Q: An aspartate on a strand, with an arginine two residues along, marks this site on bacterial mannose-6-phosphate isomerase.

The target sequence is: MQRVVVANQARFAAEKMQKVPLFESGRFFCDLYCLAPGQSQRVHSHAESDKVYYVLSGRATIQVGGEVDEVDAGIAVLAPAGLAHGVDNRTAGPVTLLVFMAPRPEHG

The starting nanobody is: QLQLVESGGGLVQAGGSLRLSCTASGSAYLMGWFRQGPGKEREFVAVIDFDRGEIYYVDSVKGRFTISRDNAKNTLYLQMNSLKSEDTAVYYCAAKGPSFDARMYWGKGTRVTVSS

Predicted starting complex, target first:
Amino acid sequence: MQRVVVANQARFAAEKMQKVPLFESGRFFCDLYCLAPGQSQRVHSHAESDKVYYVLSGRATIQVGGEVDEVDAGIAVLAPAGLAHGVDNRTAGPVTLLVFMAPRPEHG
Amino acid sequence: QLQLVESGGGLVQAGGSLRLSCTASGSAYLMGWFRQGPGKEREFVAVIDFDRGEIYYVDSVKGRFTISRDNAKNTLYLQMNSLKSEDTAVYYCAAKGPSFDARMYWGKGTRVTVSS
């Protein structure tokens, strides 16, 4: 079986958020997002791919469509295909998220 | 537009103290201090969120540095005690504005030199 200790994969950099690949196939990918205080994944959309944000640690601020909410660790959020979405770390501490996307975007 | 002006840097002997100030021109919900030492990447030093008042320090300064704010003056402070030569760096004030995914704003920096 392929397995990782996800907490050991976290990496942070001052200049931008980090995406750490965990698993992928021709059908999906699964990344660990690592946001230092004040970092974000800018709002964007995927026409034909669904994305799930699962907050592993800290408190994330997540946008999906026109809704914005604070999301504590242990909560997952669906960003359906076609809807604008993003994540922001508005806290003084680090935030990590497990991120799934399926199907993979056309370029990647 | 959020503008940040730092002050308080200078030359100090090891074991000494300095207090840095940063005045912001507008609202921020997250402010902090970062530093860049000679030949190193920029690193965070201390951060405070204005919503819940949570504070985070990098381990190397914990117990020696104290971040604080004066909301009436829109000013962030960094009290640096028991300074070491490895604290030599340009110290940058940084702030995040209130908009979702707002960019981080940076001051021009204030130089701190700690001599033996």
């Amino acid at each position: 079986m392929q397995r990782v200790v996800v907490a050991n994969q976290a990496r942070f950099a001052a200049e931008k958020m980090q995406k750490v690949p965990l698993f992928e196939s021709g059908r999906f990918f699964c990344d660990l997002y690592c946001l230092a205080p004040g970092q974000s994944q800018r709002v964007h959309s995927h026409a034909e791919s669904d994305k799930v944000y699962y907050v592993l640690s800290g408190r994330a601020t997540i946008q999906v469509g026109g809704e914005v909410d604070e999301v504590d660790a242990g909560i997952a959020v669906l960003a359906p295909a076609g809807l604008a979405h993003g994540v922001d770390n508005r806290t003084a501490g680090p935030v990590t998220l497990l991120v799934f996307m399926a199907p993979r975007p056309e370029h990647g | 537009q959020l503008q940040l002006v730092e002050s308080g840097g200078g030359l100090v002997q090891a074991g000494g103290s300095l207090r840095l100030s940063c005045t912001a021109s507008g609202s921020a919900y997250l402010m902090g201090w970062f530093r860049q030492g000679p030949g190193k990447e920029r690193e965070f030093v201390a951060v405070i969120d204005f919503d819940r008042g949570e504070i985070y320090y990098v381990d190397s300064v914990k117990g020696r540095f104290t971040i604080s704010r004066d909301n009436a003056k829109n000013t962030l402070y960094l009290q640096m005690n028991s300074l070491k030569s490895e604290d030599t760096a340009v110290y940058y004030c940084a702030a995040k504005g209130p908009s979702f995914d707002a960019r981080m704003y940076w001051g021009k920096g204030t130089r701190v030199t700690v001599s033996s």

How do they meet?

A: The structures and outcomes are all computational predictions, judged at the interface, and none is measured. Numbering runs sequentially along each chain, with no antibody scheme. The aspartate, target Asp88, forms a salt bridge with binder Lys96, while binder Phe100 lies across the neighbouring strands.

Q: What does Val47Leu do in the binder?

A: It is predicted to weaken binding. Val47 rests against target Pro37 and Ala92, and with leucine the nanobody cannot be placed reliably. The starting design remains the current lead.

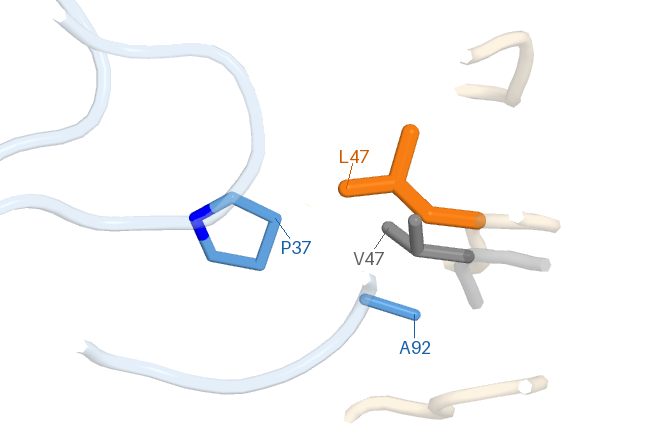
Val47Leu beside target Pro37 and Ala92, with the old side chain gray, the new one orange and target residues blue. Dashes in these pictures mark polar contacts in a single prediction; some don't hold up in repeat predictions, and the text doesn't count them.

Q: And Ser99Gly?

A: This mutant outperforms the start in silico and becomes the current lead. Serine's backbone hydrogen bond to target Arg90 gives way to glancing contact with Asp88 and Arg90. Binder Tyr29 and Pro98 also lose hydrogen bonds, but binder Phe44 gains packing against target Ala36 and Pro94, and binder Asp51 no longer sits near the like-charged target Glu70. Glycine's flexibility may let the nanobody settle differently.

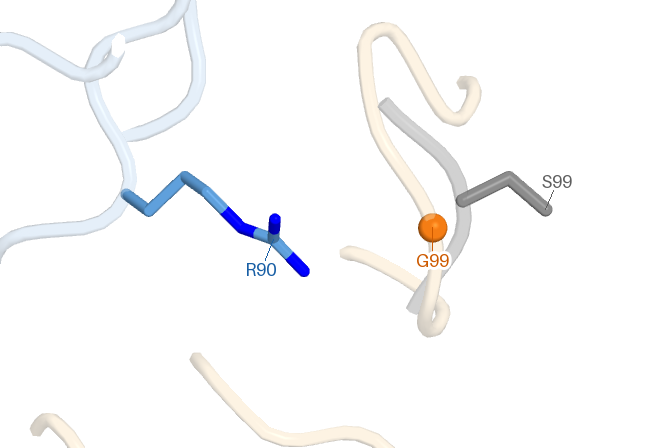
Ser99Gly beside target Arg90.

Q: How does Leu30Tyr fare?

A: It is predicted to bind far more weakly. Leu30 touches target Pro37, whereas the mutant has no dependable pose. The ring may be too bulky here.

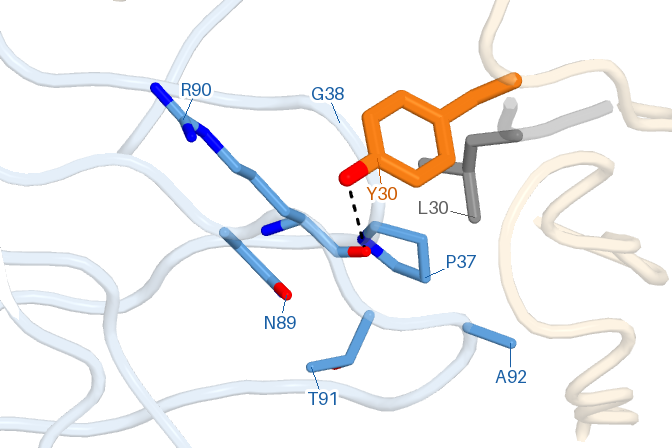
Leu30Tyr with target Pro37, Gly38 and Asn89 through Ala92.

Q: What about Arg52Glu?

A: Predicted binding is much worse. Arg52 lies against target Arg59, despite their shared charge, and forms a salt bridge with target Glu70. Glutamate yields no trustworthy placement, perhaps because it turns that attraction into repulsion.

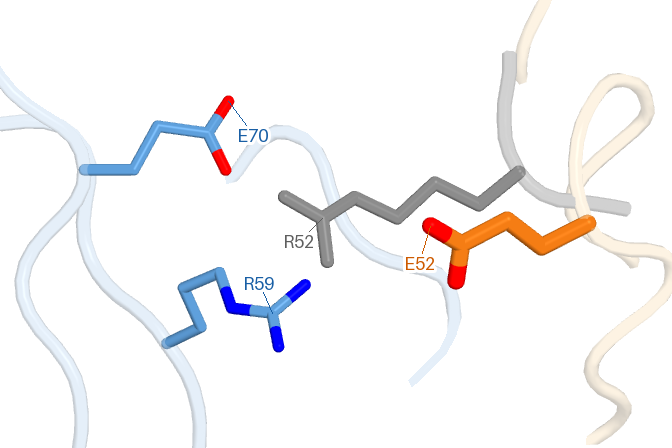
Arg52Glu near target Arg59 and Glu70.

Q: What does Val47Leu do with Gly99 present?

A: It underperforms the current lead by a wide margin in silico. Valine's fit against target Pro37 and Ala92 again gives way to an uncertain pose, suggesting little room for a longer side chain.

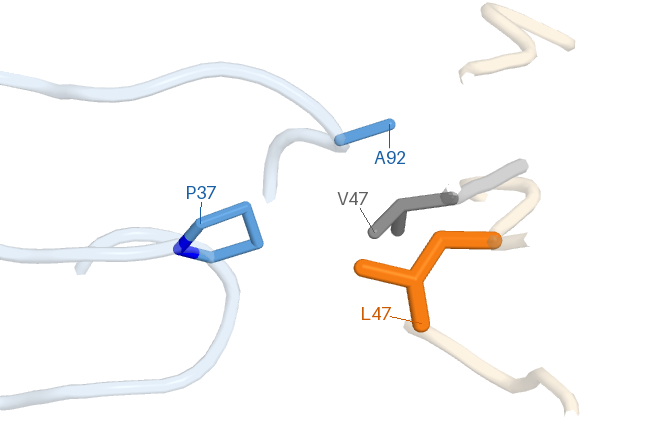
Val47Leu with target Pro37 and Ala92.

Q: And Asp101Asn?

A: This replacement is predicted to strengthen binding greatly, and it is carried forward. In the Gly99 design, Asp101 hydrogen-bonds to target Ser40 and touches target Arg42. Asparagine instead makes a backbone hydrogen bond to target Asp88. Removing a negative charge plausibly eases the approach to that aspartate.

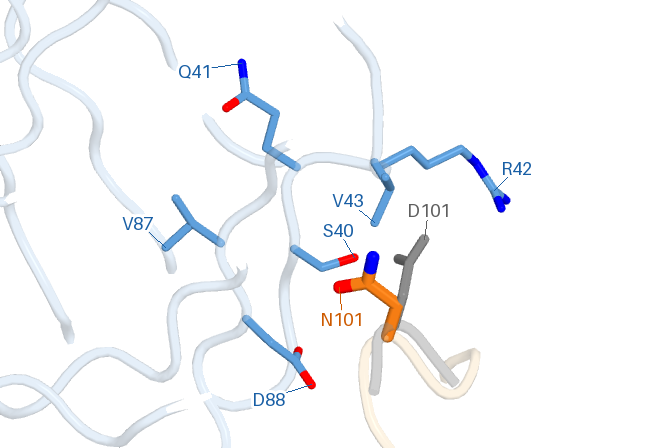
Asp101Asn among target Ser40, Arg42, Val43 and Asp88.

Q: What happens with Leu30Gln?

A: The mutant is predicted to bind far worse. Leucine now nestles against target Pro37 and Thr91, while glutamine leaves the complex poorly defined. A polar amide probably substitutes badly for that nonpolar contact.

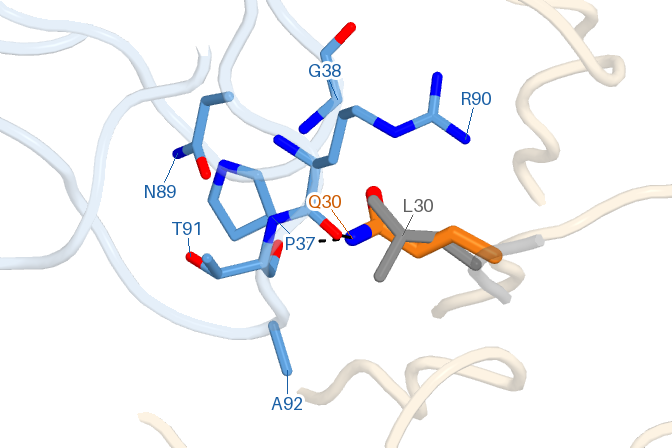
Leu30Gln near target Pro37, Arg90 and Thr91.

Q: How about Tyr56Thr?

A: It is predicted to weaken binding sharply. The tyrosine covers target Ala92, Gly93 and Pro94, whereas threonine offers only a hydrogen bond to the Ala92 backbone, and binder Phe44 loses its packing too. New hydrogen bonds from binder Gly99 and Asn101 apparently cannot make up for the lost aromatic contacts.

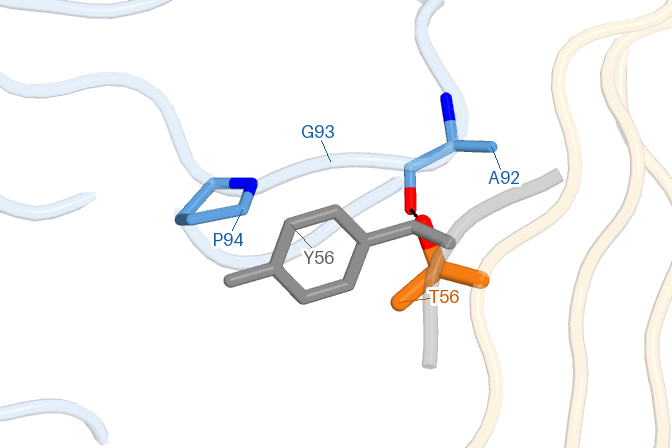
Tyr56Thr beside target Ala92, Gly93 and Pro94.

Q: And Leu30Ser?

A: It underperforms in silico. Leucine's contacts with target Pro37 and Thr91 disappear, and serine, probably too short to reach, makes no lasting contact of its own.

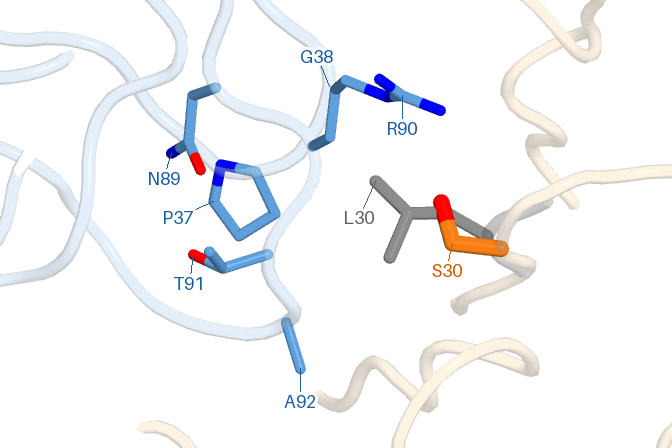
Leu30Ser with target Pro37, Arg90 and Thr91.

Q: What comes of Lys96Tyr?

A: Binding is predicted to be much weaker. Lysine touches target Gly38, hydrogen-bonds to its backbone and pairs with Asp88. Tyrosine lies against target Pro37 and Gly38 and bonds to the Pro37 backbone, but the salt bridge is gone, a likely cause. Binder Asn101 also loses its bond to Asp88, and binder Met104 its contact with Gly38.

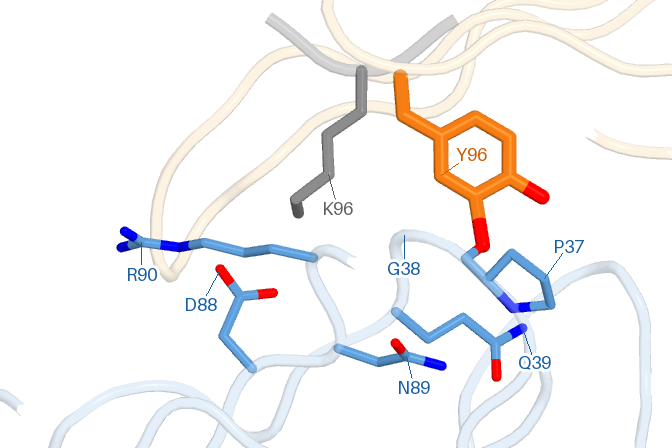
Lys96Tyr among target Pro37, Gly38 and Asp88.

Q: What about Tyr29Trp + Asn101Gly together?

A: The pair is predicted to bind more tightly and joins Gly99 in the current lead. Tryptophan keeps tyrosine's packing against target Arg90 and adds a hydrogen bond to its backbone. Gly101 retains the backbone bond to target Asp88, and binder Gly99 gains one to Arg90. Neither replacement can be credited alone.

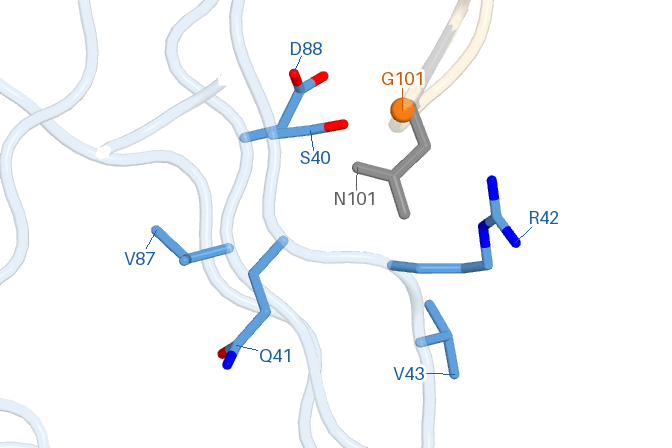
Asn101Gly near target Ser40, Val43 and Asp88.

Q: And Trp29Ser + Leu30Thr?

A: This mutant is predicted to bind worse. Serine only grazes target Arg90, which tryptophan both covers and bonds to. Threonine bonds to the Arg90 backbone but gives up leucine's packing against target Arg90 and Thr91. The lost packing may outweigh binder Asp49's new contacts, including a salt bridge to target Arg59.

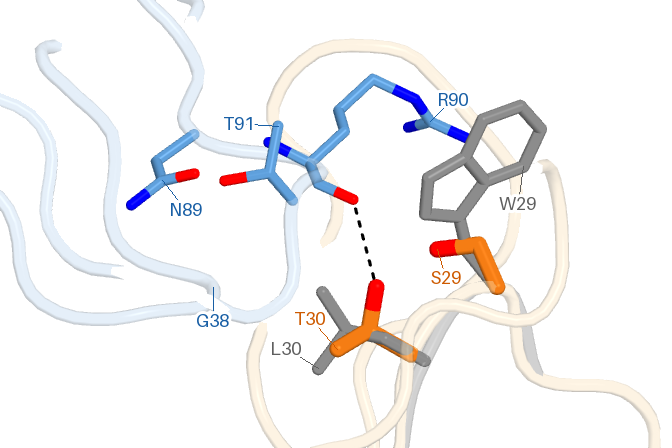
Trp29Ser + Leu30Thr beside target Gly38, Asn89, Arg90 and Thr91.

Q: How does Leu30Arg + Met104Glu do?

A: It underperforms badly in silico. In the current lead, leucine contacts target Arg90 and Thr91, and methionine contacts target Gly38. With both positions charged, no reliable pose emerges, and their effects cannot be separated.

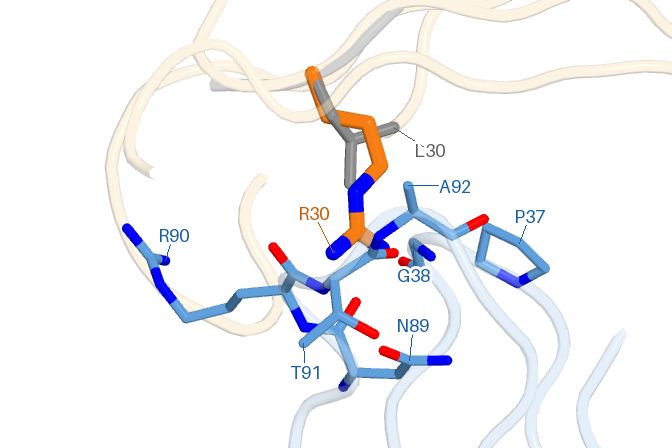
Leu30Arg, laid onto the earlier design's pose, near target Pro37, Arg90 and Thr91.

Q: What about Arg52Trp + Tyr56Phe?

A: Predicted binding is about the same, so the current lead stays. Phenylalanine covers target Ala92 through Pro94 as tyrosine does. Tryptophan lies against target Arg59, Glu70 and Arg90, shedding both arginine's salt bridge and its like-charge pairing. Binder Asp51 trades its closeness to Glu70 for a salt bridge with Arg90, while binder Trp29 and Gly99 lose their hydrogen bonds. Gains and losses may cancel.

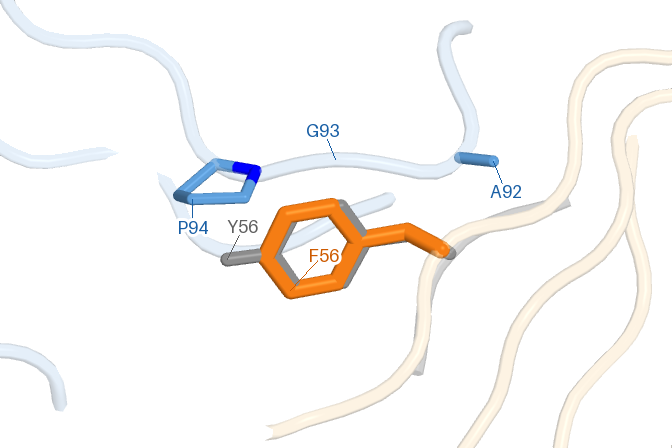
Tyr56Phe beside target Ala92, Gly93 and Pro94.

Q: And Lys96Glu?

A: It is predicted to bind far more weakly. Lysine engages target Gly38, Arg90 and Asp88, while glutamate gives no credible placement. Reversing the charge would set two carboxylates against each other where the salt bridge lies.

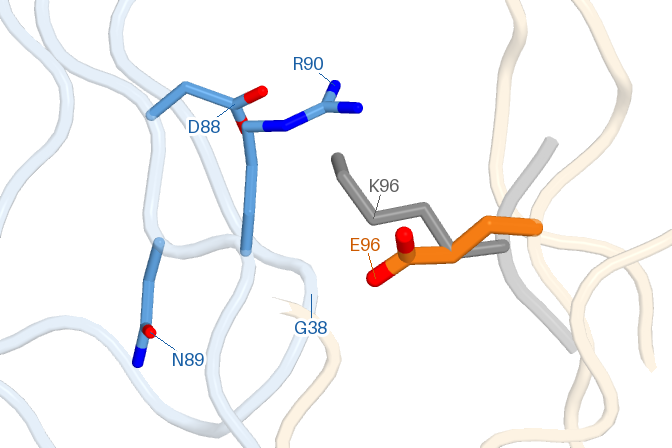
Lys96Glu, laid onto the earlier design's pose, with target Gly38, Asp88 and Arg90.

Q: What does Trp29Asp + Met104His do?

A: It greatly weakens predicted binding. Aspartate loses tryptophan's hold on target Arg90 and finds no steady partner. Histidine keeps methionine's contact with target Gly38, bonds to its backbone and reaches Gln39. The loss at binder position 29 looks the likelier cause, though the pair does not isolate it.

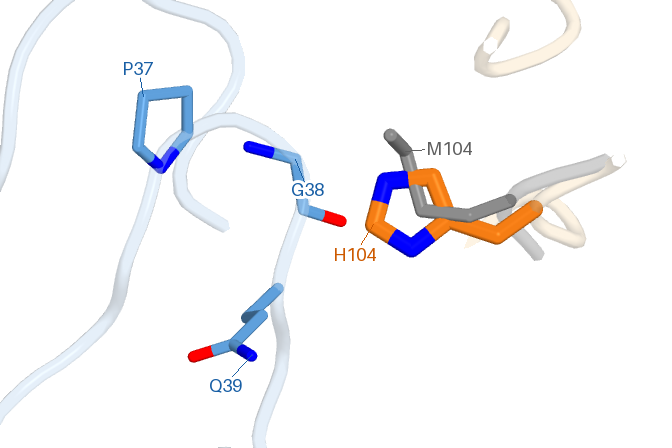
Met104His beside target Pro37, Gly38 and Gln39.

Q: And Val47Leu + Gly101Asp?

A: The mutant falls far short of the current lead in silico. Valine's packing against target Pro37 and Ala92 and glycine's bond to target Asp88 give way to an unreliable pose. Both replacements may contribute, given how leucine and aspartate fare at these positions in the earlier comparisons.

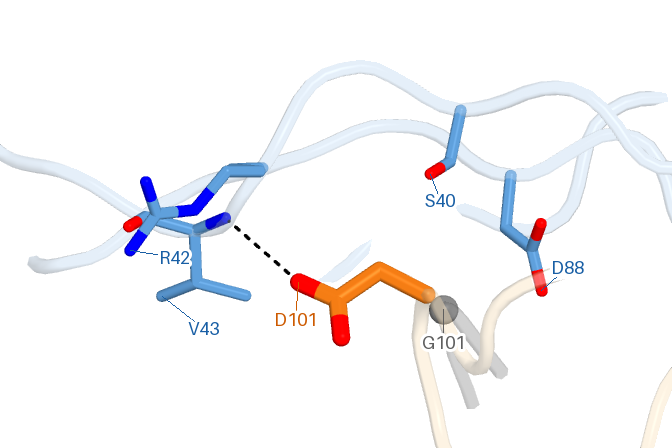
Gly101Asp among target Ser40, Arg42, Val43 and Asp88.

Q: Which design ranks highest overall?

A: The one carrying Tyr29Trp + Ser99Gly + Asp101Gly relative to the start. It is predicted to bind far better than the starting nanobody, with a confidently modelled interface.

Its sequence is: QLQLVESGGGLVQAGGSLRLSCTASGSAWLMGWFRQGPGKEREFVAVIDFDRGEIYYVDSVKGRFTISRDNAKNTLYLQMNSLKSEDTAVYYCAAKGPGFGARMYWGKGTRVTVSS

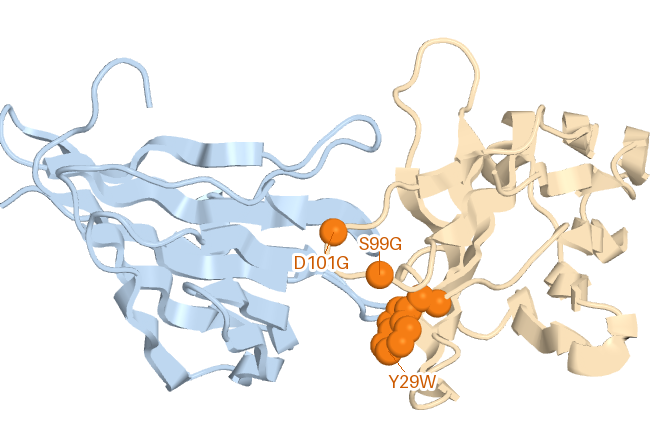
The whole final complex, with the target pale blue, the binder pale orange and side chains that differ from the start as orange spheres.

Q: So what does this target want from a binder?

A: Around target Asp88, the predictions favor a salt bridge from binder Lys96, glycine at 99, and an uncharged asparagine or glycine at 101 that bonds through its backbone. Binder Phe100 supplies broad packing nearby, though no mutant tests it.

Along the target loop from Arg90 to Pro94, and at Pro37, they favor well-fitted nonpolar surfaces: aromatic rings at binder positions 29 and 56, leucine at 30 and valine at 47. Binder position 52 takes arginine, or tryptophan when paired with Phe56.

They argue against acidic residues at binder positions 52, 96 and 101, giving up the lysine, lengthening Val47, removing the ring at 56, or exchanging Leu30 for a polar or bulkier side chain.